# Mutating a minibinder against Nitzschia inconspicua tropomodulin

Target, tropomodulin from Nitzschia inconspicua (possibly a single domain): MCQLLQQLESNDITSLTLEASPKEALEKKKSDELIDALSKNTSVTTLTLQKDFLACLRGDVRSQLMQTIAKLPSLQSVTLGNSLLLAPDLTNLVVSAKSLCTVTLDEICLQGEPALVQDLQVALASHGKLKSFTMNNCMASNQEVDMKALENVKLGSTCAGGDAAIDPAADVDTAHAA

Starting minibinder: MPVTFEDFDELEVKAYEKYDRAEDIEDVIKLVKIIMRQARIYREFRKYYKEYGSYPEDFDKLFYKLEEAVDAV

Here is the predicted structure of the unmutated complex.
Amino acid sequence: MCQLLQQLESNDITSLTLEASPKEALEKKKSDELIDALSKNTSVTTLTLQKDFLACLRGDVRSQLMQTIAKLPSLQSVTLGNSLLLAPDLTNLVVSAKSLCTVTLDEICLQGEPALVQDLQVALASHGKLKSFTMNNCMASNQEVDMKALENVKLGSTCAGGDAAIDPAADVDTAHAA
Amino acid sequence: MPVTFEDFDELEVKAYEKYDRAEDIEDVIKLVKIIMRQARIYREFRKYYKEYGSYPEDFDKLFYKLEEAVDAV
């Protein structure tokens, strides 16, 4: 942990994977130190929060972490797993992380009223640089939320013209995005 | 005593109240997983009820299993 915090503060890490063990991730002091180090980081381009890393955090700390991640200036790829997640925090990530290309949600329960999830859908559609938004075994806590509409959101500018990208056979490189 | 969707709603409220007050991180993890499992089951049961007009066979059993899990925390 201490070496990781120093590497984050010195911008020596571009790809960061965090997972919780119950004993290490359970201390609020350590999560606060990690959030502080991330807030100073400019080098991370790929961030994976897997296993119970997010689930170990109290809701307010998880939300603070999400807001910190949204401000990472070099962030291009994020994978989030195995947790509750507030729709506004994900919307803020999409709105604020201008370099973001790939978002993957694994086993996420999305919290929020339908209007807040609609805001997320709008943010995804208008990001402009986002190439991939993937939901694996995800769900919503609110029964009125249409997760199918969210999963099927069309990325990129829908007003910017020619829609030749609908032909999946013509785009070999998108098969490796993920 | 037949279980209804209102009972699931009340259990969800109880689970979130415990989650908001939990101070042991192991309890936080347990409650997150219970809430997520309940939401998945509840959505499937709502879909079943809309399609068939009745509760699935395991409706009561799964409710009581979730209730036991919430109460144990």

Every structure here was predicted, and every binding outcome was inferred from those predictions rather than measured.

## Variant 1: I29L

Checked I29L in silico; it looked like a binder upgrade. On the binder's second helix, I29 had rested against target D52 and C56. Leucine kept both and also reached target P22 and A55, while binder R43 settled against target Q143. Moving the side-chain branch one carbon outward probably gave a closer fit to this patch. I29L was carried into the working design.

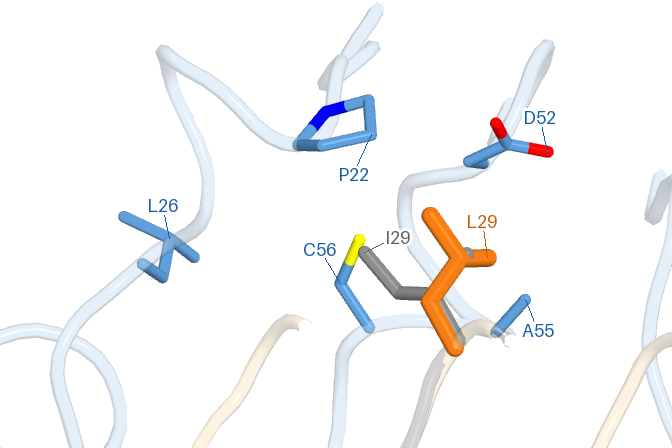
Binder mutation I29L, with the old side chain in gray, the new one in orange and target P22, L26, D52, A55 and C56 in blue. The close-ups each come from a single predicted structure, whose polar contacts are dashed; the text goes by what most predictions agree on, which may be fewer bonds.

## Variant 2: V28I

After V28I, the binder was predicted to hold the target far more loosely than the working design did. V28, on binder helix 2, had leaned on target R58, but the isoleucine variant could not be placed reliably on the target. The extra methyl group may have crowded the site, though no contacts were available to confirm this. Valine stayed.

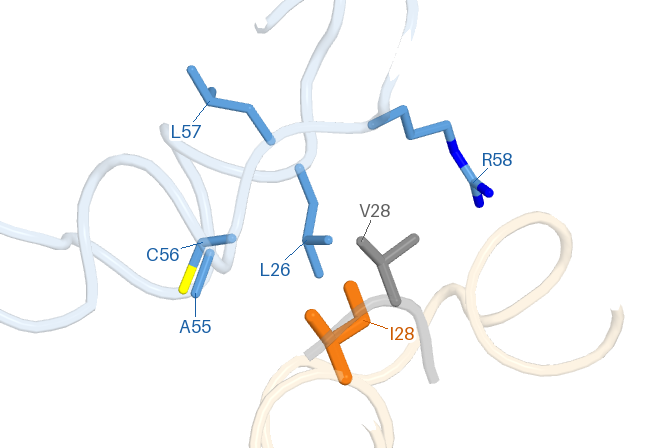
Binder V28I beside target L26, A55, C56, L57 and R58.

## Variant 3: Y16H, R21D and M36V

With Y16H, R21D and M36V, the modelled interaction lost a great deal of strength against the working design. On binder helix 1, Y16 had hydrogen-bonded to target Q111, and R21 had grazed target R58. On helix 2, binder M36 had spread across target N82, S83, L84, C109 and M139. All three side chains became shorter, and no trustworthy complex emerged. This variant alone could not apportion the loss, and none of its mutations was kept.

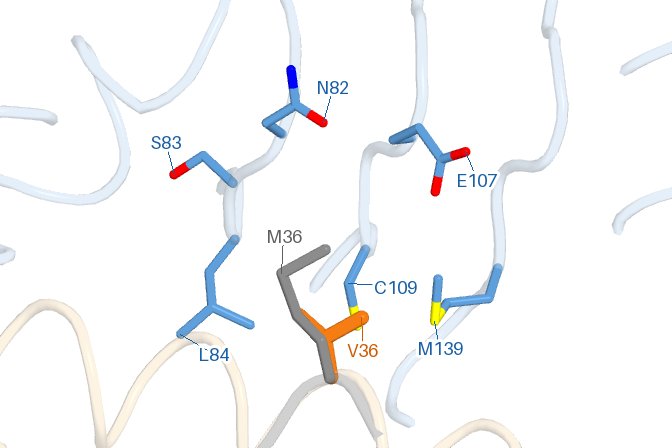
Binder M36V, overlaid on the earlier design's pose, with target N82, S83, L84, C109 and M139.

## Variant 4: R40Q

The R40Q variant was a drop, predicted to bind the target worse. R40, on binder helix 2, had hydrogen-bonded to both the backbone and the side chain of target N137 while lying along target M139. Glutamine only brushed M139, and binder R43 lost its packing against target Q143. The shorter, neutral side chain apparently could not replace arginine's reach and hydrogen-bond donors.

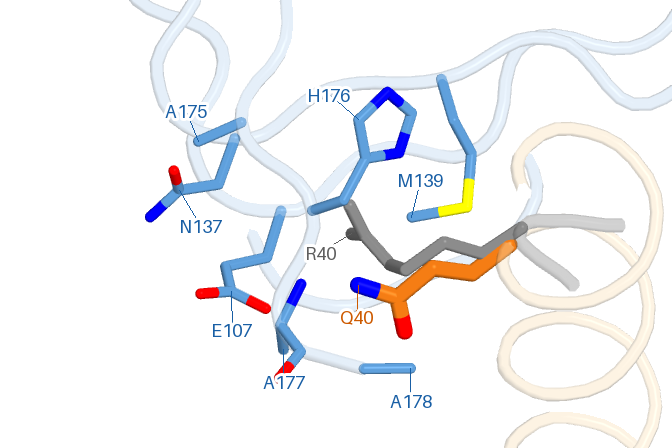
Binder R40Q near target E107, N137 and M139.

## Variant 5: R21K, E23R and R40K

Checked R21K, E23R and R40K together in silico; they looked like a severe downgrade. Binder R21 and E23, the latter in the loop after helix 1, had made only glancing contact with target R58, whereas binder R40 had engaged target N137 and M139. The variant's placement was uncertain. Losing arginine's forked hydrogen-bonding head at position 40 was one plausible cause, and putting a positive charge near target R58 was another. All three mutations were discarded.

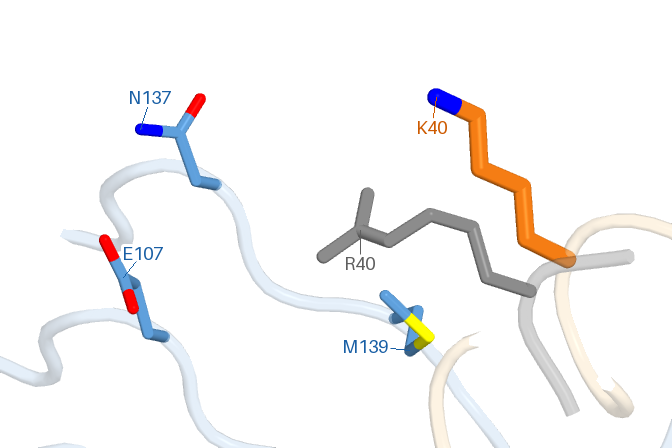
Binder R40K with target E107, N137 and M139.

## Variant 6: R43V

After R43V, the binder's computed hold was looser than the working design's. R43, farther along binder helix 2, had hydrogen-bonded to the backbone of target N142 and rested on target Q143. Valine, with no side-chain donor, merely skimmed Q143. Binder I25 also lost contact with target A25, and binder M36 with target L84, suggesting that R43 helped seat the whole helix. Arginine was retained.

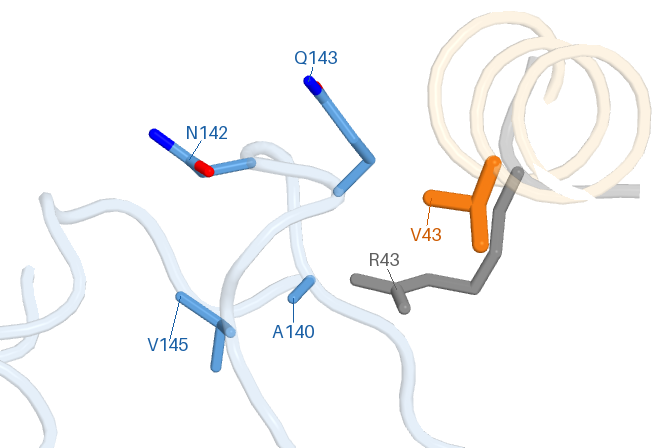
Binder R43V facing target A140, N142, Q143 and V145.

## Variant 7: M36V

The predicted interaction of the M36V variant weakened sharply against the working design. Binder M36 had covered target N82, S83, L84, C109 and M139 from the middle of helix 2, and valine left no dependable binding mode. A short, branched side chain probably could not span the surface that flexible methionine did. M36V was rejected. It was enough to account for variant 3, although that did not show Y16H or R21D to be harmless.

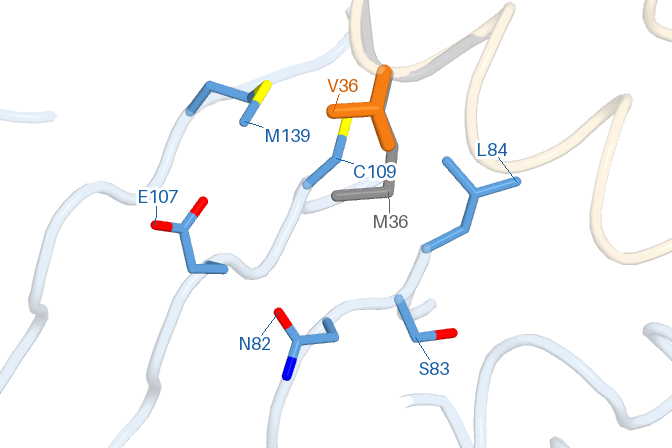
Binder M36V, superimposed on the earlier design's pose, among target N82, S83, L84, E107, C109 and M139.

## Variant 8: V32T

The V32T variant was a keeper, predicted to bind the target better. V32, on binder helix 2, had sat against target A55 and L84. Threonine, nearly the same shape, preserved those contacts and added a hydrogen bond to the A55 backbone. The gain likely came from supplying a polar partner without giving up the fit. The working design now carried I29L and V32T.

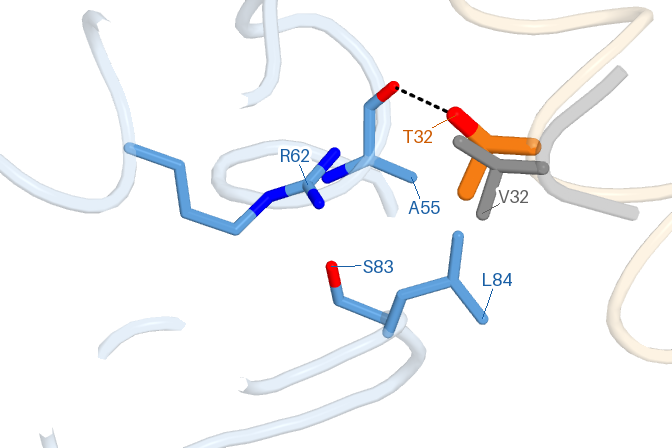
Binder V32T next to target A55, R62, S83 and L84.

## Variant 9: K33R, I35P and R43V

Checked K33R, I35P and R43V in silico; the combination looked like a major downgrade. Along binder helix 2, K33 had formed a salt bridge with target D52, I35 had lain against target L84, and R43 had hydrogen-bonded to the backbone of target A140, N142 and V145. The variant found no convincing position on the target. R43V had already been unfavorable alone, and a mid-helix proline may have distorted the binding face. The effect of K33R could not be separated, and nothing was kept.

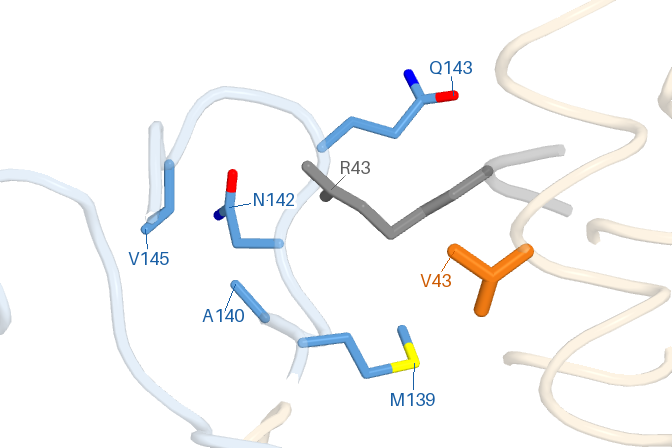
Binder R43V, laid over the earlier design's pose, with target A140, N142, Q143 and V145.

## Variant 10: R40I

After R40I, the binder was expected to hold on much more loosely than the working design. Binder R40 had by now been pairing with target E107 in a salt bridge, as well as hydrogen-bonding to the target N137 backbone. Isoleucine kept only the packing against target M139, and binder R43 lost its bonds to the backbone of target A140 and N142. Together with R40Q, this suggested that the site needed arginine's long polar reach more than nonpolar contact. R40 stayed.

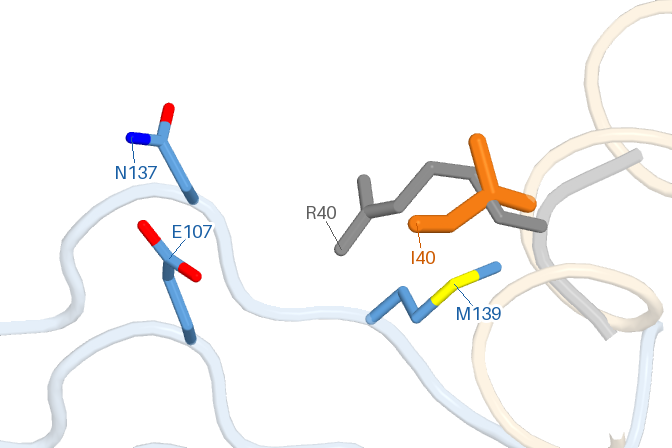
Binder R40I alongside target E107, N137 and M139.

## Variant 11: A22Y

The modelled interaction of the A22Y variant lost much of the working design's strength. In the binder's loop, A22 had used its backbone to hydrogen-bond to target R58. With tyrosine, that bond disappeared and only a faint contact remained. The bulky ring may have displaced the loop, which would explain how a side-chain change broke a backbone interaction. Alanine was retained.

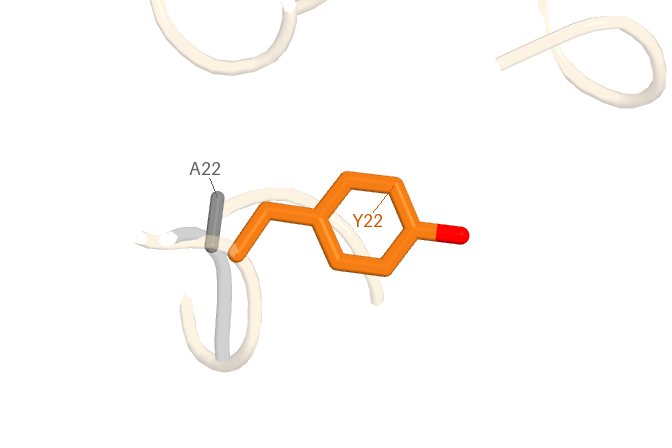
Binder A22Y, with no target residue near enough to be drawn.

## Variant 12: R46T

The R46T variant brought no predicted gain and no loss. R46, on binder helix 2, had only skimmed target Q143, and threonine did the same. Length and charge seemed to matter little at this edge of the interface. The working design was unchanged.

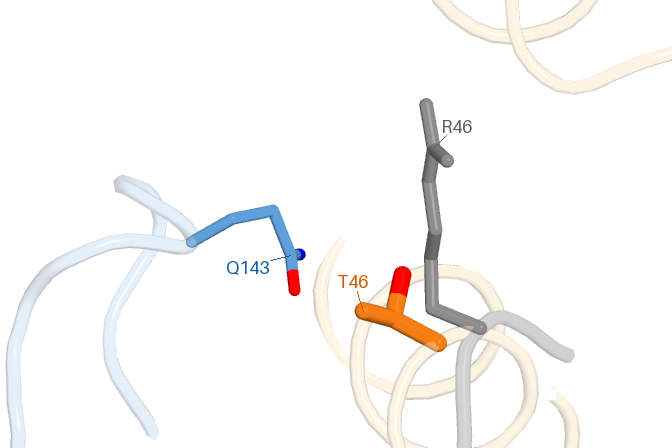
Binder R46T near target Q143.

## Variant 13: R46K

Checked R46K in silico; it looked like a wash. Lysine preserved the positive charge at binder position 46 and, like arginine and threonine, scarcely reached target Q143. That again pointed to a peripheral position, and R46 was left in place.

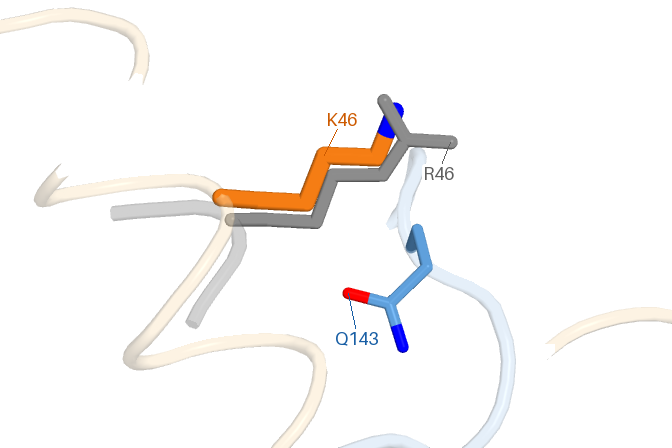
Binder R46K near target Q143.

## Variant 14: L29N

After L29N, the binder's predicted grip was looser than the working design's. Asparagine at binder position 29 still met target P22, D52 and C56 but gave up target A55, which leucine had gained over the original isoleucine. The polar amide probably filled this patch less well, and it formed no compensating hydrogen bond here. Leucine stayed.

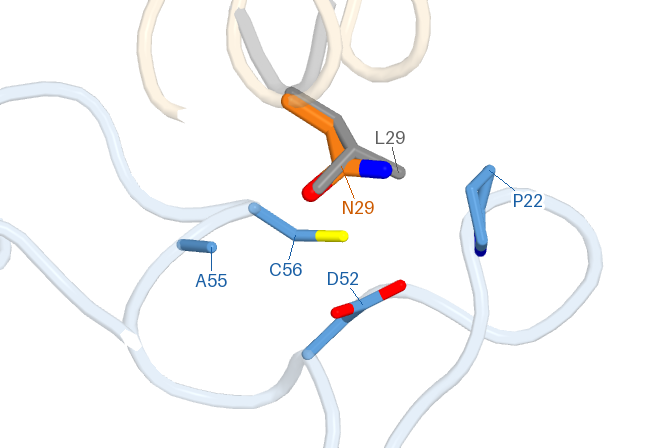
Binder L29N among target P22, D52, A55 and C56.

## Variant 15: I35V

The computed interaction of the I35V variant kept about the strength of the working design. Both residues lay against target L84 from binder helix 2, so isoleucine's extra carbon appeared dispensable. With no advantage, the mutation was not adopted.

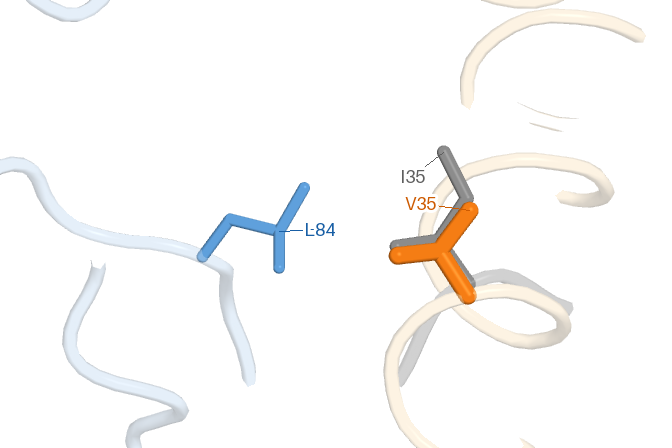
Binder I35V beside target L84.

## Variant 16: L29K

The L29K variant was a drop, expected to bind the target worse. Lysine retained contact with target D52 and C56 but lost target P22 and A55, and it formed no salt bridge with D52 despite their opposite charges. Binder I25 gained contact with target L26, and binder V28 with target C56, yet these apparently did not make up for leucine's fit.

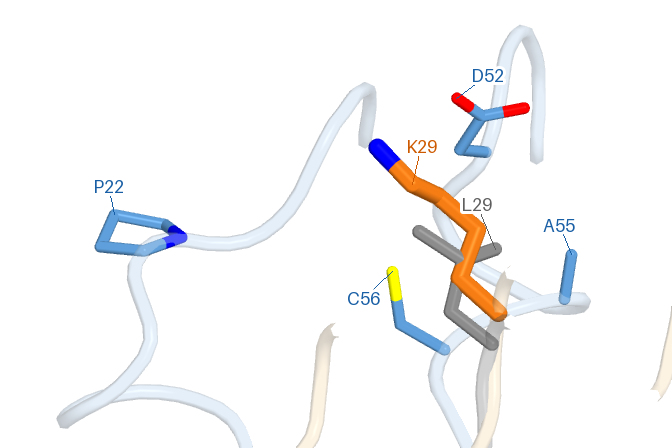
Binder L29K with target P22, D52, A55 and C56.

## Variant 17: V3I, I25P and A39V

Checked V3I, I25P and A39V in silico; together they looked like an upgrade. Binder position 3, in a loop, had no persistent target contact before or after. Binder I25 had touched target A25, E27 and C56, while proline kept only A25, and binder V28 gained contact with target C56 and L57. Position 25 lay near the start of helix 2, where proline is generally easier to accommodate than mid-helix.

Farther along that helix, binder A39 had hardly reached target C109, M139 and S141, and valine fitted against all of them. Filling that gap was a plausible source of the gain, but no variant isolated it. All three mutations entered the working design.

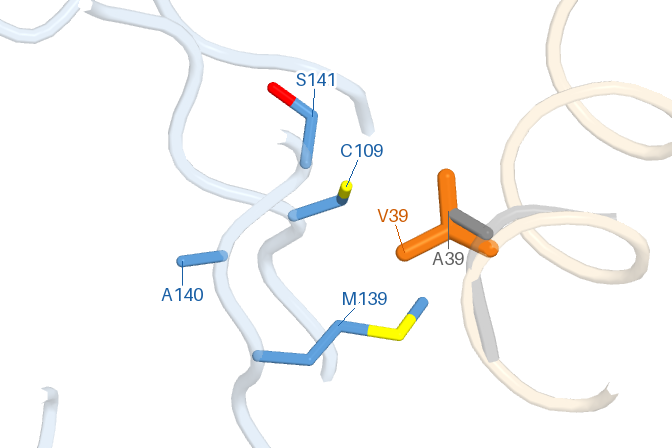
Binder A39V facing target C109, M139, A140 and S141.

## Variant 18: E23D, V28T and L29N

After E23D, V28T and L29N, the binder was predicted to hold on about as tightly as the working design. Binder D23 formed a salt bridge with target R58, which E23 had only grazed. Binder T28 kept target C56 and L57 but lost R58, and the binder A22 backbone also lost its bond to R58.

This time binder N29 retained all of leucine's partners, adding a hydrogen bond to target D52 and a backbone-to-backbone bond with target A55. Binder E26 also reached target P22. Gains and losses may have cancelled, and the contrast with variant 14 suggested that asparagine's fit depended on its neighbors. The mutations were not carried forward.

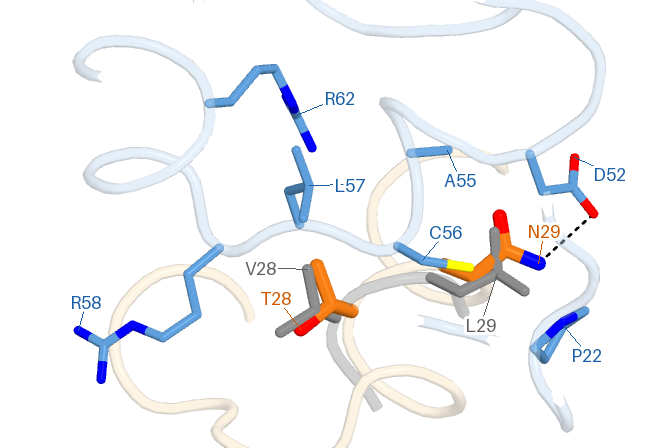
Binder L29N and V28T with target P22, D52, A55, C56, L57, R58 and R62.

## The final design and what the predictions favored

The best design was variant 17, carrying V3I, I25P, I29L, V32T and A39V. It was predicted to bind far better than the starting design, and its interface was modelled with confidence.

Final sequence: MPITFEDFDELEVKAYEKYDRAEDPEDVLKLTKIIMRQVRIYREFRKYYKEYGSYPEDFDKLFYKLEEAVDAV

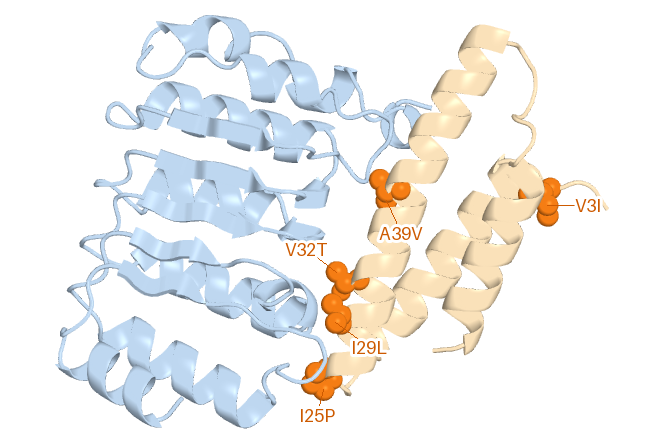
The whole final complex, with the target in pale blue, the binder in pale orange and side chains that differ from the start as orange spheres.

The predictions favored a closely fitted, mostly nonpolar face on binder helix 2. Leucine suited position 29, reaching target P22 and A55, and long, flexible methionine suited position 36, spanning target N82 to L84 and C109. Threonine at 32 combined packing with a hydrogen bond to the target A55 backbone. Valine was preferred to isoleucine at binder position 28, while either served at 35. Binder P25 and V39 were supported only as part of a combination.

Around that face, the models favored binder R40 for target E107 and N137, binder R43 for the target loop around A140 to Q143, and small binder A22, whose backbone met target R58. Binder Y16, Y19, K33 and Y42 contacted target Q111, R62, D52 and Q143 respectively, but none was varied alone. Binder position 46 tolerated both replacements tried.

The predictions argued against shortening binder M36, trading R40 or R43 for shorter uncharged residues, adding bulk at 22 or 28, and putting lysine or asparagine at 29 as a lone change. Less directly, they also argued against proline in the middle of the binding helix.